Nanobody design against a Lactobacillales recombinase

The target is a recombinase from Lactobacillales, and the sequence used here may be just one domain of the protein.

Target sequence: MDYDTDDILFETIREQNKQYLNIFEADLKATHLKMNTISNHLATVDFYINTYLLYYEPLEMAAGCGNEIHGFLGDFFIRKAMWSTPVTIKSTAASIKKFYKSMLEHGHVDKESYLILCDDIKENMSDWQAECEGYNNSDDLDW

Starting binder, a 113-residue nanobody (VHH): DVQLVESGGGLVQPGGSLRLSCAASESLFSKYLMAWYRQGPGEQRELVAVILVSGIAIYADSVKGRFTISRDNAKNMVYLLMSNLRPEDTAVYYCNRYGSGPWGQGTQVTVSS

Backbone model:
Amino acid sequence: MDYDTDDILFETIREQNKQYLNIFEADLKATHLKMNTISNHLATVDFYINTYLLYYEPLEMAAGCGNEIHGFLGDFFIRKAMWSTPVTIKSTAASIKKFYKSMLEHGHVDKESYLILCDDIKENMSDWQAECEGYNNSDDLDW
Amino acid sequence: DVQLVESGGGLVQPGGSLRLSCAASESLFSKYLMAWYRQGPGEQRELVAVILVSGIAIYADSVKGRFTISRDNAKNMVYLLMSNLRPEDTAVYYCNRYGSGPWGQGTQVTVSS
């Protein structure tokens, strides 16, 4: 009797990610943010951990803290998210940093990984925004 | 990158037990799902078990209830406890990141009376 191990792994990780998002939501509510802002952070992080990290292989949330952000903001988000703009790249990066700060504080990612994430975002933001602008100006080819 | 060392294999009688060990680099452990695979005589390599960073484990049907995968992040080790071994479990066993190489030499498990 065989089963699709990838499907089981994806579902297991999605269930873990629900718990991580619940922790993040609780932290956001404690900071007096408006509910609309909280919803936007949650949706952005949900897209990152559940859509991007699970798109090609079953990557757990912790694997997204660090160098994986480059493949997301420098490529996947630009090509796959209909709402991607230079502005939304910046706000998306901010939401992801806020999430991994929450995860760090709860012991779910290590400090070194968080610092790598922050450094990669800082070093690459201008390149990501420029790539996004170039892609969107040629989007009539992709319909 | 080629920092996977499997050990603990050997010759055992049917019904016996063995514990396999895998020493892996810290970079392979900290972010990734780890797995045991095996390759029997004349067969392709097949997945035996997967363990998430969180410790949740998933098993091939052929070994469920008999094998236990575990990990020790402090020692950078992955283990496979094999119980109630059968002749069809005879194979070279490999440890790796789930879904990818590189491959080590593996450790031979032979189940024979």
């Amino acid at each position: 009797m065989d089963y699709d191990t990838d499907d089981i792994l994806f579902e297991t990780i999605r269930e873990q990610n629900k718990q991580y998002l619940n922790i993040f939501e609780a932290d956001l509510k404690a900071t007096h943010l408006k509910m609309n802002t909280i919803s936007n952070h949650l949706a952005t992080v949900d897209f990152y951990i559940n859509t991007y990290l699970l798109y090609y292989e079953p990557l757990e949330m912790a694997a997204g803290c660090g160098n994986e952000i480059h493949g997301f903001l420098g490529d996947f988000f630009i090509r796959k998210a209909m709402w991607s703009t230079p502005v939304t790249i910046k706000s998306t990066a901010a939401s992801i940093k806020k999430f991994y700060k929450s995860m760090l504080e709860h012991g779910h990612v290590d400090k070194e990984s968080y610092l790598i994430l922050c450094d990669d975002i800082k070093e690459n933001m201008s390149d990501w925004q420029a790539e996004c602008e170039g892609y969107n100006n040629s989007d009539d080819l992709d319909w | 990158d080629v920092q996977l060392v499997e050990s603990g294999g050997g010759l055992v009688q049917p019904g016996g037990s063995l514990r396999l060990s895998c020493a892996a680099s810290e970079s392979l452990f900290s972010k990734y799902l780890m797995a045991w695979y095996r390759q029997g005589p004349g067969e392709q390599r097949e997945l035996v078990a997967v363990i998430l960073v969180s410790g949740i484990a998933i098993y091939a049907d052929s070994v469920k209830g008999r094998f236990t995968i575990s990990r020790d992040n402090a020692k950078n080790m992955v283990y496979l406890l094999m119980s109630n071994l059968r002749p069809e479990d005879t194979a070279v066993y490999y440890c790796n990141r789930y879904g990818s190489g590189p491959w080590g030499q593996g450790t031979q498990v032979t189940v024979s009376s």

Numbering runs sequentially along each chain and follows no antibody scheme. The site is mostly helical, taking in the target's N-terminal stretch up to Tyr20, the segment from Tyr56 to Glu68, and a patch around Asp110. All structures and outcomes here are computed predictions, with no binding measured. Each round changes the binder and is compared with the working design, the best one up to that point.

Round 1. Ser100 in CDR3, which has no steady contact with the target, goes to Gly. Predicted binding is about the same, so the starting sequence remains the working design. Gly100 makes no contact either, and although a few polar contacts shift elsewhere, this side chain seems to matter little.

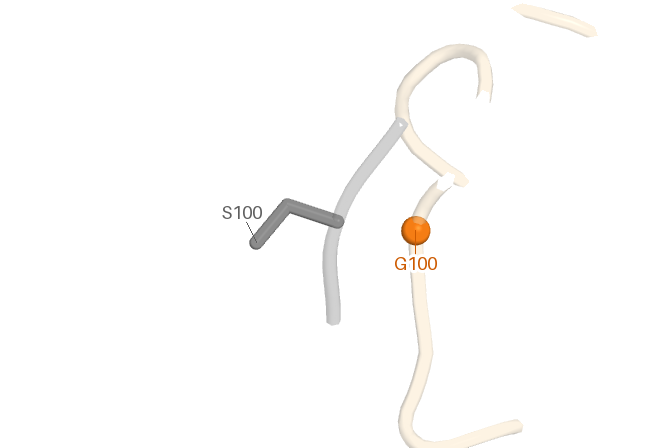
Ser100 to Gly, with no target residue near enough to draw; close-ups show old side chains in gray, new ones in orange and target residues in blue. Dashes in these pictures mark polar contacts in a single prediction; a bond that most other predictions lack is treated as absent in the text.

Round 2. The changes are Tyr32 to Asn in CDR1 and Tyr98 to Phe in CDR3. Tyr32 rests on target Leu59, while Tyr98 lies against target Thr5, Asp6, Leu9 and Pro58 and hydrogen-bonds to Asp6. Predicted binding weakens, and both tyrosines stay. Asn32 loses its contact, and Phe98, lacking the hydroxyl, keeps only Leu9 and Pro58. Either loss could be responsible.

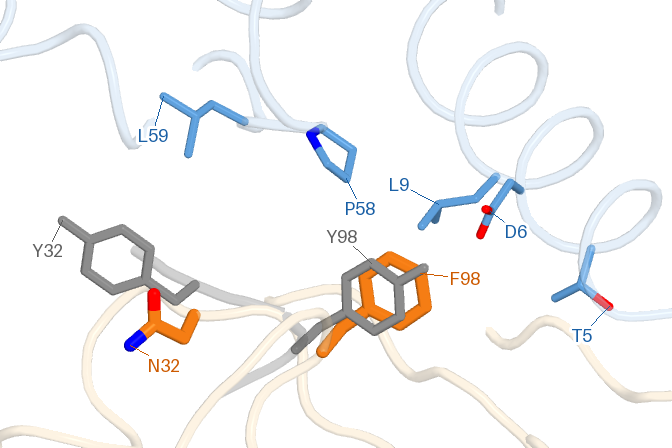
Tyr32 to Asn and Tyr98 to Phe, with target Thr5, Asp6, Leu9, Pro58 and Leu59.

Round 3. Ser54 in CDR2 and Gly101 in CDR3 both go to Thr. The serine hydrogen-bonds to target Gln16, and the glycine has no steady contact. Predicted binding is stronger, and this becomes the working design. Thr54 keeps the hydrogen bond and, with its extra methyl group, also packs against Gln16. Thr101 makes no contact, so position 54 is the likelier source, though the two are not tested apart.

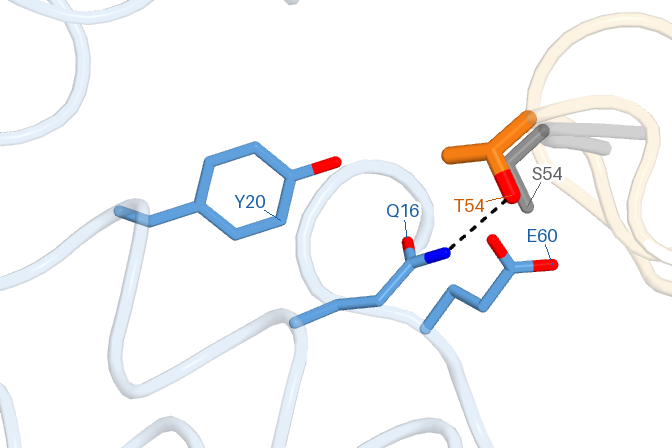
Ser54 to Thr, with target Gln16, Tyr20 and Glu60.

Round 4. Ser30 in CDR1, which only grazes target Asp110, goes to Leu. This gives stronger predicted binding and is carried forward. Leu30 has no steady contact with the target, so the contacts do not explain the gain.

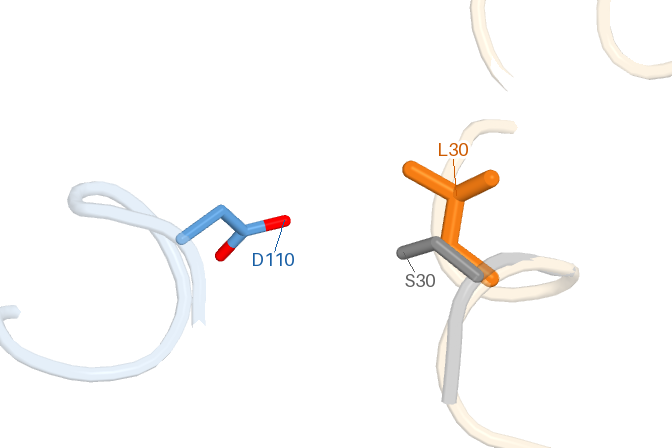
Ser30 to Leu, with target Asp110.

Round 5. This round takes Lys31 to Ser in CDR1, and Leu52 to Phe and Val53 to Ile in CDR2. Lys31 hydrogen-bonds to the backbone of target Cys65, Leu52 sits against target Leu9, Thr12 and Glu60, and Val53 packs against Glu60 and bonds to it through its own backbone. Predicted binding is weaker, and the set is dropped. Ser31 trades the hydrogen bond for contact with target Ala63, while Ile53 behaves like valine. Phe52 additionally reaches target Ile13, but binder Val50 and Ile58 come off Leu9, so the ring may crowd its neighbours.

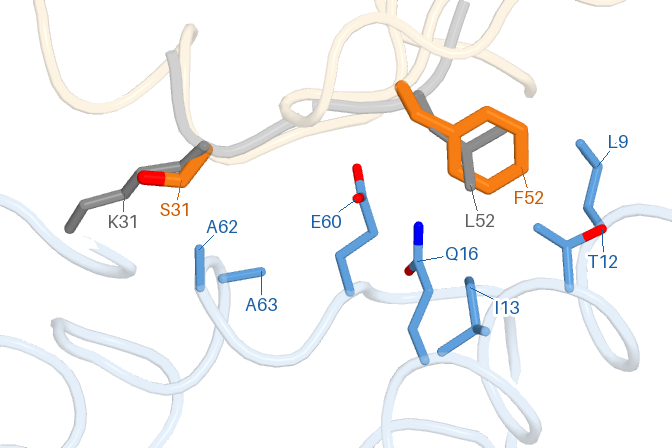
Leu52 to Phe and Lys31 to Ser, with target Leu9, Thr12, Ile13, Glu60 and Ala63.

Round 6. Ile56 in CDR2 goes to Tyr, and Tyr98 to Asn. Ile56 just brushes target Thr12 and Gln16, whereas Tyr98 covers Thr5, Leu9 and Pro58 and bonds to Asp6. Predicted binding is far weaker, and neither change is kept. Tyr56 settles against Thr12. Asn98 retains Pro58 and finds a hydrogen bond to target Glu57, but gives up Thr5, Asp6 and Leu9. The small amide probably cannot replace a ring on this partly hydrophobic surface.

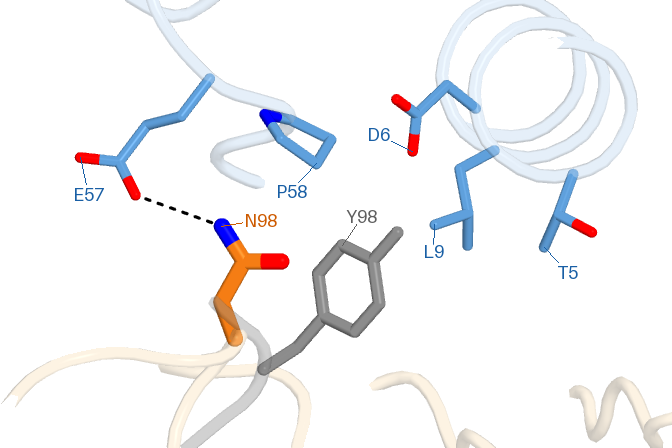
Tyr98 to Asn, with target Thr5, Asp6, Leu9, Glu57 and Pro58.

Round 7. Leu30, which has no steady target contact, goes to Ala. Predicted binding becomes weaker, so leucine stays. Ala30 makes no contact either. Leucine now outdoes two small residues here, perhaps through an effect on the shape of CDR1 that the contacts do not show.

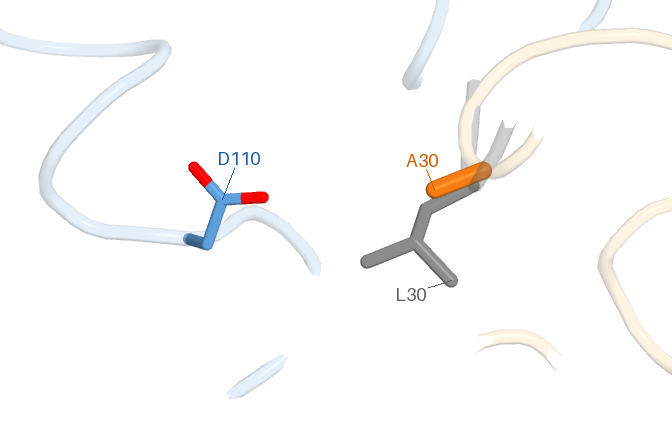
Leu30 to Ala, with target Asp110.

Round 8. Tyr32 and Val53 both go to Phe. Tyr32 lies on target Leu59 and Ala63, and Val53 on target Glu60. The pair weakens predicted binding and is set aside. Phe32 keeps both contacts, while Phe53 holds the backbone bond to Glu60 but packs against target Ala62 instead. Binder Lys31 also switches from target Cys65 to Ser113. The bulk at 53 may be a poor fit, though the lost hydroxyl at 32 could also count.

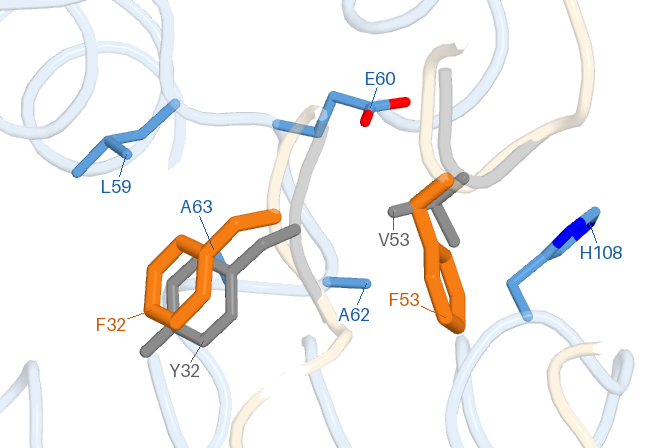
Tyr32 to Phe and Val53 to Phe, with target Leu59, Glu60, Ala62 and Ala63.

Round 9. The changes are Tyr32 to Met, Leu33 to Tyr and Arg97 to Phe. Tyr32 touches target Leu59 and Ala63, its CDR1 neighbour Leu33 touches target Leu9, Pro58 and Glu60, and Arg97 in CDR3 forms a salt bridge with target Glu57. Predicted binding is much weaker, and the working design stands. Met32 keeps only Leu59, Tyr33 only Pro58, and Phe97 nothing. Lost packing and the lost charge pair plausibly add up.

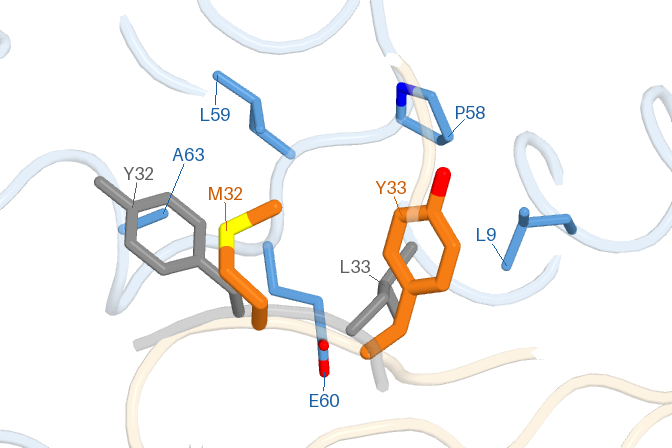
Leu33 to Tyr and Tyr32 to Met, with target Leu9, Pro58, Leu59, Glu60 and Ala63.

Round 10. Tyr32, on target Leu59 and Ala63, goes to Asp, and Tyr98, on target Thr5, Asp6, Leu9 and Pro58, goes to Phe. The result is far weaker predicted binding, and both are discarded. The binder cannot be placed with confidence, so there are no new contacts to read. Phe98 also features in the milder drop of round 2, which casts suspicion on Asp32, a negative charge facing hydrophobic residues on an already acidic target.

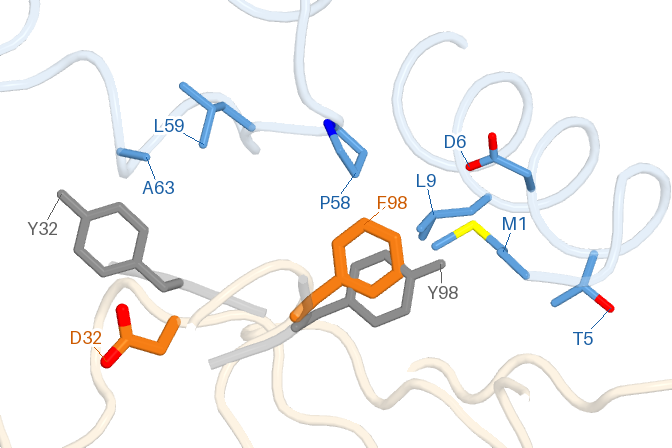
Tyr98 to Phe and Tyr32 to Asp, with target Thr5, Asp6, Leu9, Pro58, Leu59 and Ala63.

Round 11. Val53 goes to Leu and Thr54 back to Ser. They contact target Glu60 and Gln16, respectively. Predicted binding is weaker, so valine and threonine remain. Both new residues preserve those contacts, although binder Tyr32 slips off target Ala63. Valine and threonine branch close to the backbone and may help hold CDR2 in shape, but neither change is isolated.

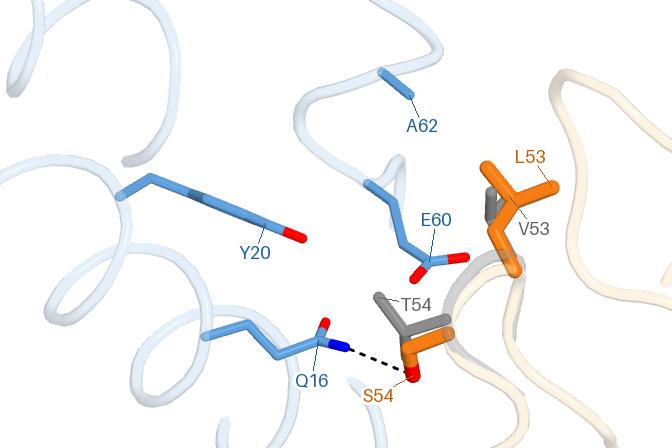
Thr54 to Ser and Val53 to Leu, with target Gln16, Tyr20, Glu60 and Ala62.

Round 12. Lys31 goes to Tyr and Thr54 to Val. The old residues hydrogen-bond to the target's Cys65 backbone and to Gln16, respectively. Predicted binding again comes out weaker, and the pair is dropped. Tyr31 spreads over target Ala62, Ala63 and Gly66 and bonds to Ser113, while Val54 only skims target Tyr20 and Glu60. Valine has threonine's shape without its hydroxyl, so the missing Gln16 bond is a plausible cost.

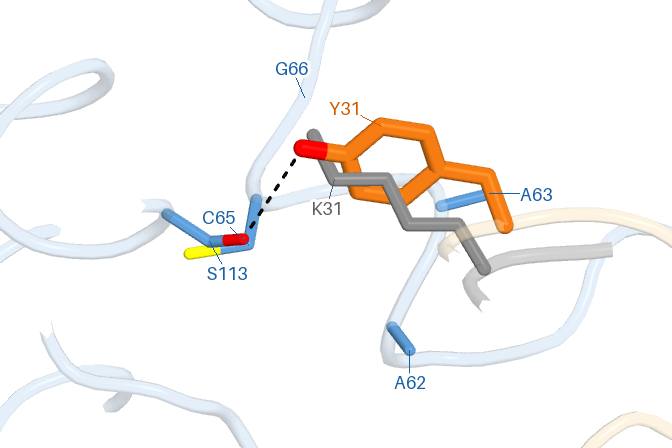
Lys31 to Tyr, with target Ala62, Ala63, Cys65, Gly66 and Ser113.

Round 13. This round takes Leu30 to Arg, Lys31 to Leu and, in CDR3, Gly99 to Arg. Of the old residues only Lys31 has a steady contact, its bond to target Cys65. Predicted binding strengthens, and all three enter the working design. Arg30 forms salt bridges with target Asp110 and Glu112 and a hydrogen bond with Ser113. Leu31 rests on target Ala62 and makes a backbone-to-backbone bond with Ala63, and Arg99 pairs with target Asp6. Matching positive charges to acidic residues probably helps, but this round cannot divide the credit.

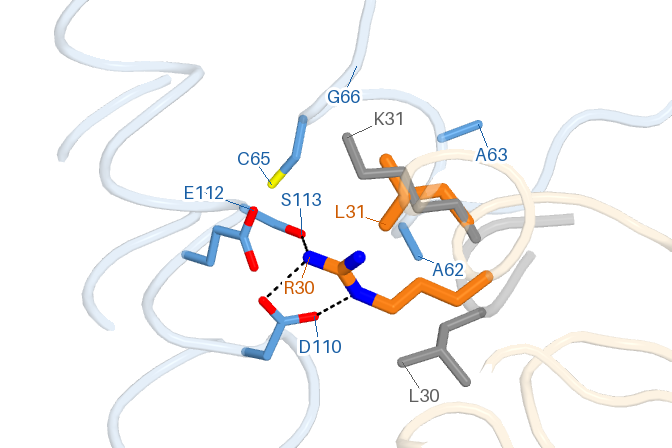
Lys31 to Leu and Leu30 to Arg, with target Ala62, Ala63, Asp110, Glu112 and Ser113.

Round 14. Leu52, which sits against target Leu9, Thr12 and Glu60, goes to Lys. Predicted binding is far weaker, and leucine stays. No reliable arrangement of the complex emerges. Even with Glu60 nearby, burying a charge beside Leu9 is probably too costly.

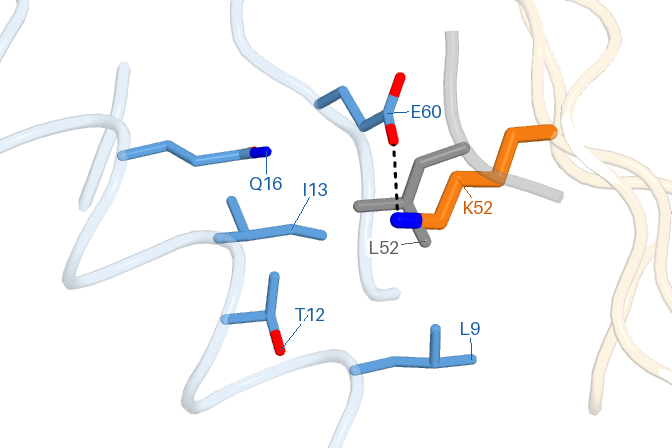
Leu52 to Lys, with target Leu9, Thr12, Ile13, Gln16 and Glu60.

Round 15. Leu28 and Tyr32 in CDR1 go to Lys, and Leu52 to Thr. Leu28 has no steady contact, Tyr32 covers target Leu59 and Ala63, and Leu52 meets target Leu9, Thr12 and Glu60. Together they make predicted binding much weaker, and none is kept. Lys28 only grazes target Asn67, Lys32 loses both contacts, and Thr52 holds just Glu60. The added charges find no acidic partners, and putting polar residues at two hydrophobic contacts is the likely cost.

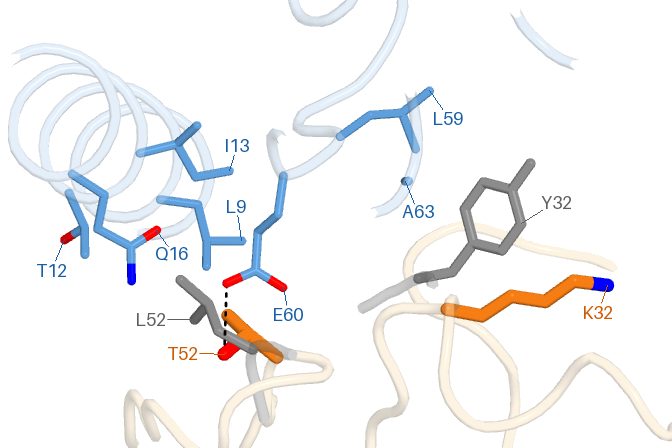
Leu52 to Thr and Tyr32 to Lys, with target Leu9, Thr12, Leu59, Glu60 and Ala63.

Round 16. Arg99, paired with target Asp6, and Thr101, which has no steady contact, both return to Gly. Predicted binding is essentially unchanged, and the working design keeps Arg99 and Thr101. Neither glycine contacts the target. The Asp6 salt bridge thus appears dispensable, suggesting that the gain in round 13 comes mainly from CDR1.

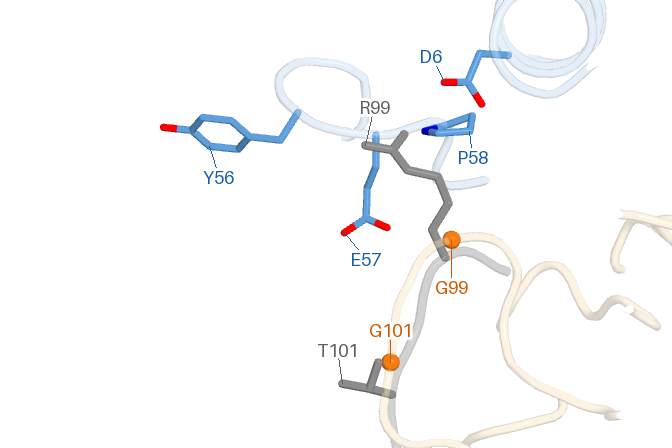
Arg99 to Gly and Thr101 to Gly, with target Asp6, Tyr56, Glu57 and Pro58.

Round 17. Leu52, against target Leu9, Thr12 and Glu60, goes to Pro. Predicted binding holds about level, and leucine is retained. Pro52 only brushes Glu60, but binder Thr54 swaps its earlier Gln16 bond for backbone bonds to target Gln16 and Glu60, and binder Ile58 gains target Thr5. A rearranged CDR2 may make up for the lost packing, so leucine's contacts seem replaceable.

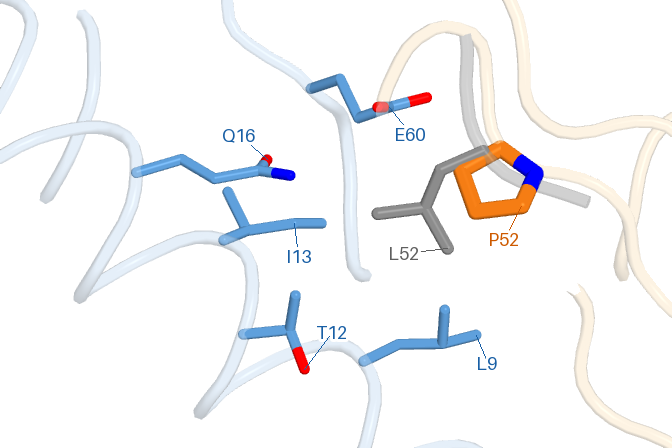
Leu52 to Pro, with target Leu9, Thr12, Ile13, Gln16 and Glu60.

Round 18. Arg30, which bridges to target Asp110 and Glu112 and bonds to Ser113, goes to Tyr. Predicted binding is weaker, so arginine stays. Tyr30 hydrogen-bonds to Asp110 and Ser113 and packs against Asp110, but cannot form salt bridges. This single change suggests that the acidic patch prefers a positive charge to a neutral hydrogen-bond donor.

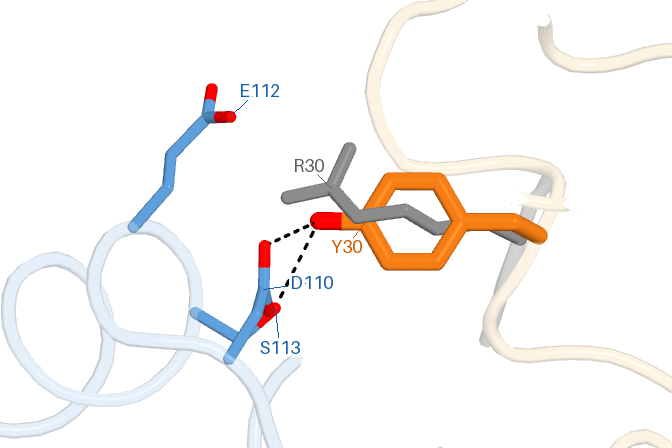
Arg30 to Tyr, with target Asp110, Glu112 and Ser113.

The best design overall is that of round 13, which differs from the start by Ser30 to Arg, Lys31 to Leu, Ser54 to Thr, Gly99 to Arg and Gly101 to Thr. Its predicted binding is far stronger than the starting binder's, and its interface is modelled with confidence.

Final sequence: DVQLVESGGGLVQPGGSLRLSCAASESLFRLYLMAWYRQGPGEQRELVAVILVTGIAIYADSVKGRFTISRDNAKNMVYLLMSNLRPEDTAVYYCNRYRSTPWGQGTQVTVSS

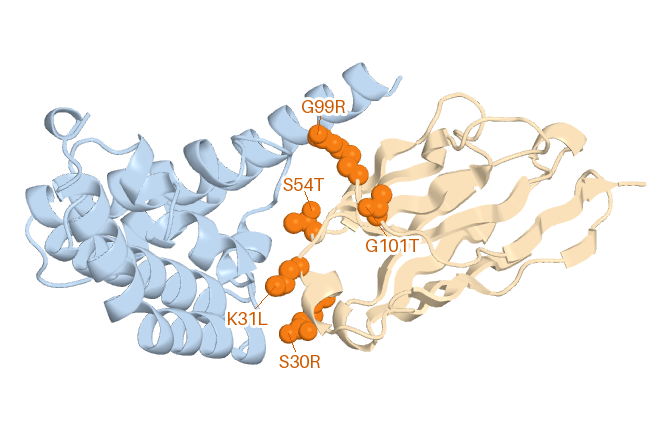
The whole final complex, with the target in pale blue, the binder in pale orange and side chains that differ from the start as orange spheres.

The predictions favor a binder that covers the hydrophobic centre of the site, around target Leu9, Pro58 and Leu59, with uncharged side chains. Binder Tyr32, Leu33, Val50, Leu52, Ile58 and Tyr98 do this, with Tyr98 also bonding to target Asp6. Every design that replaces either tyrosine has weaker predicted binding, though always alongside other changes. Position 52 accepts leucine or proline but not lysine. Beside target Glu60 and Gln16, the preference is for a compact valine at 53 and a hydroxyl-bearing threonine at 54.

Around that centre, the predictions favor positive charge where it meets an acidic partner, most clearly Arg30 at target Asp110 and Glu112, and probably Arg97 at Glu57. Leu31 fits against target Ala62, while positions 99 to 101 seem to contribute little. The things to avoid are charges at 32 or 52, small polar replacements for the tyrosines and, less certainly, aromatic rings at 33, 52 or 53.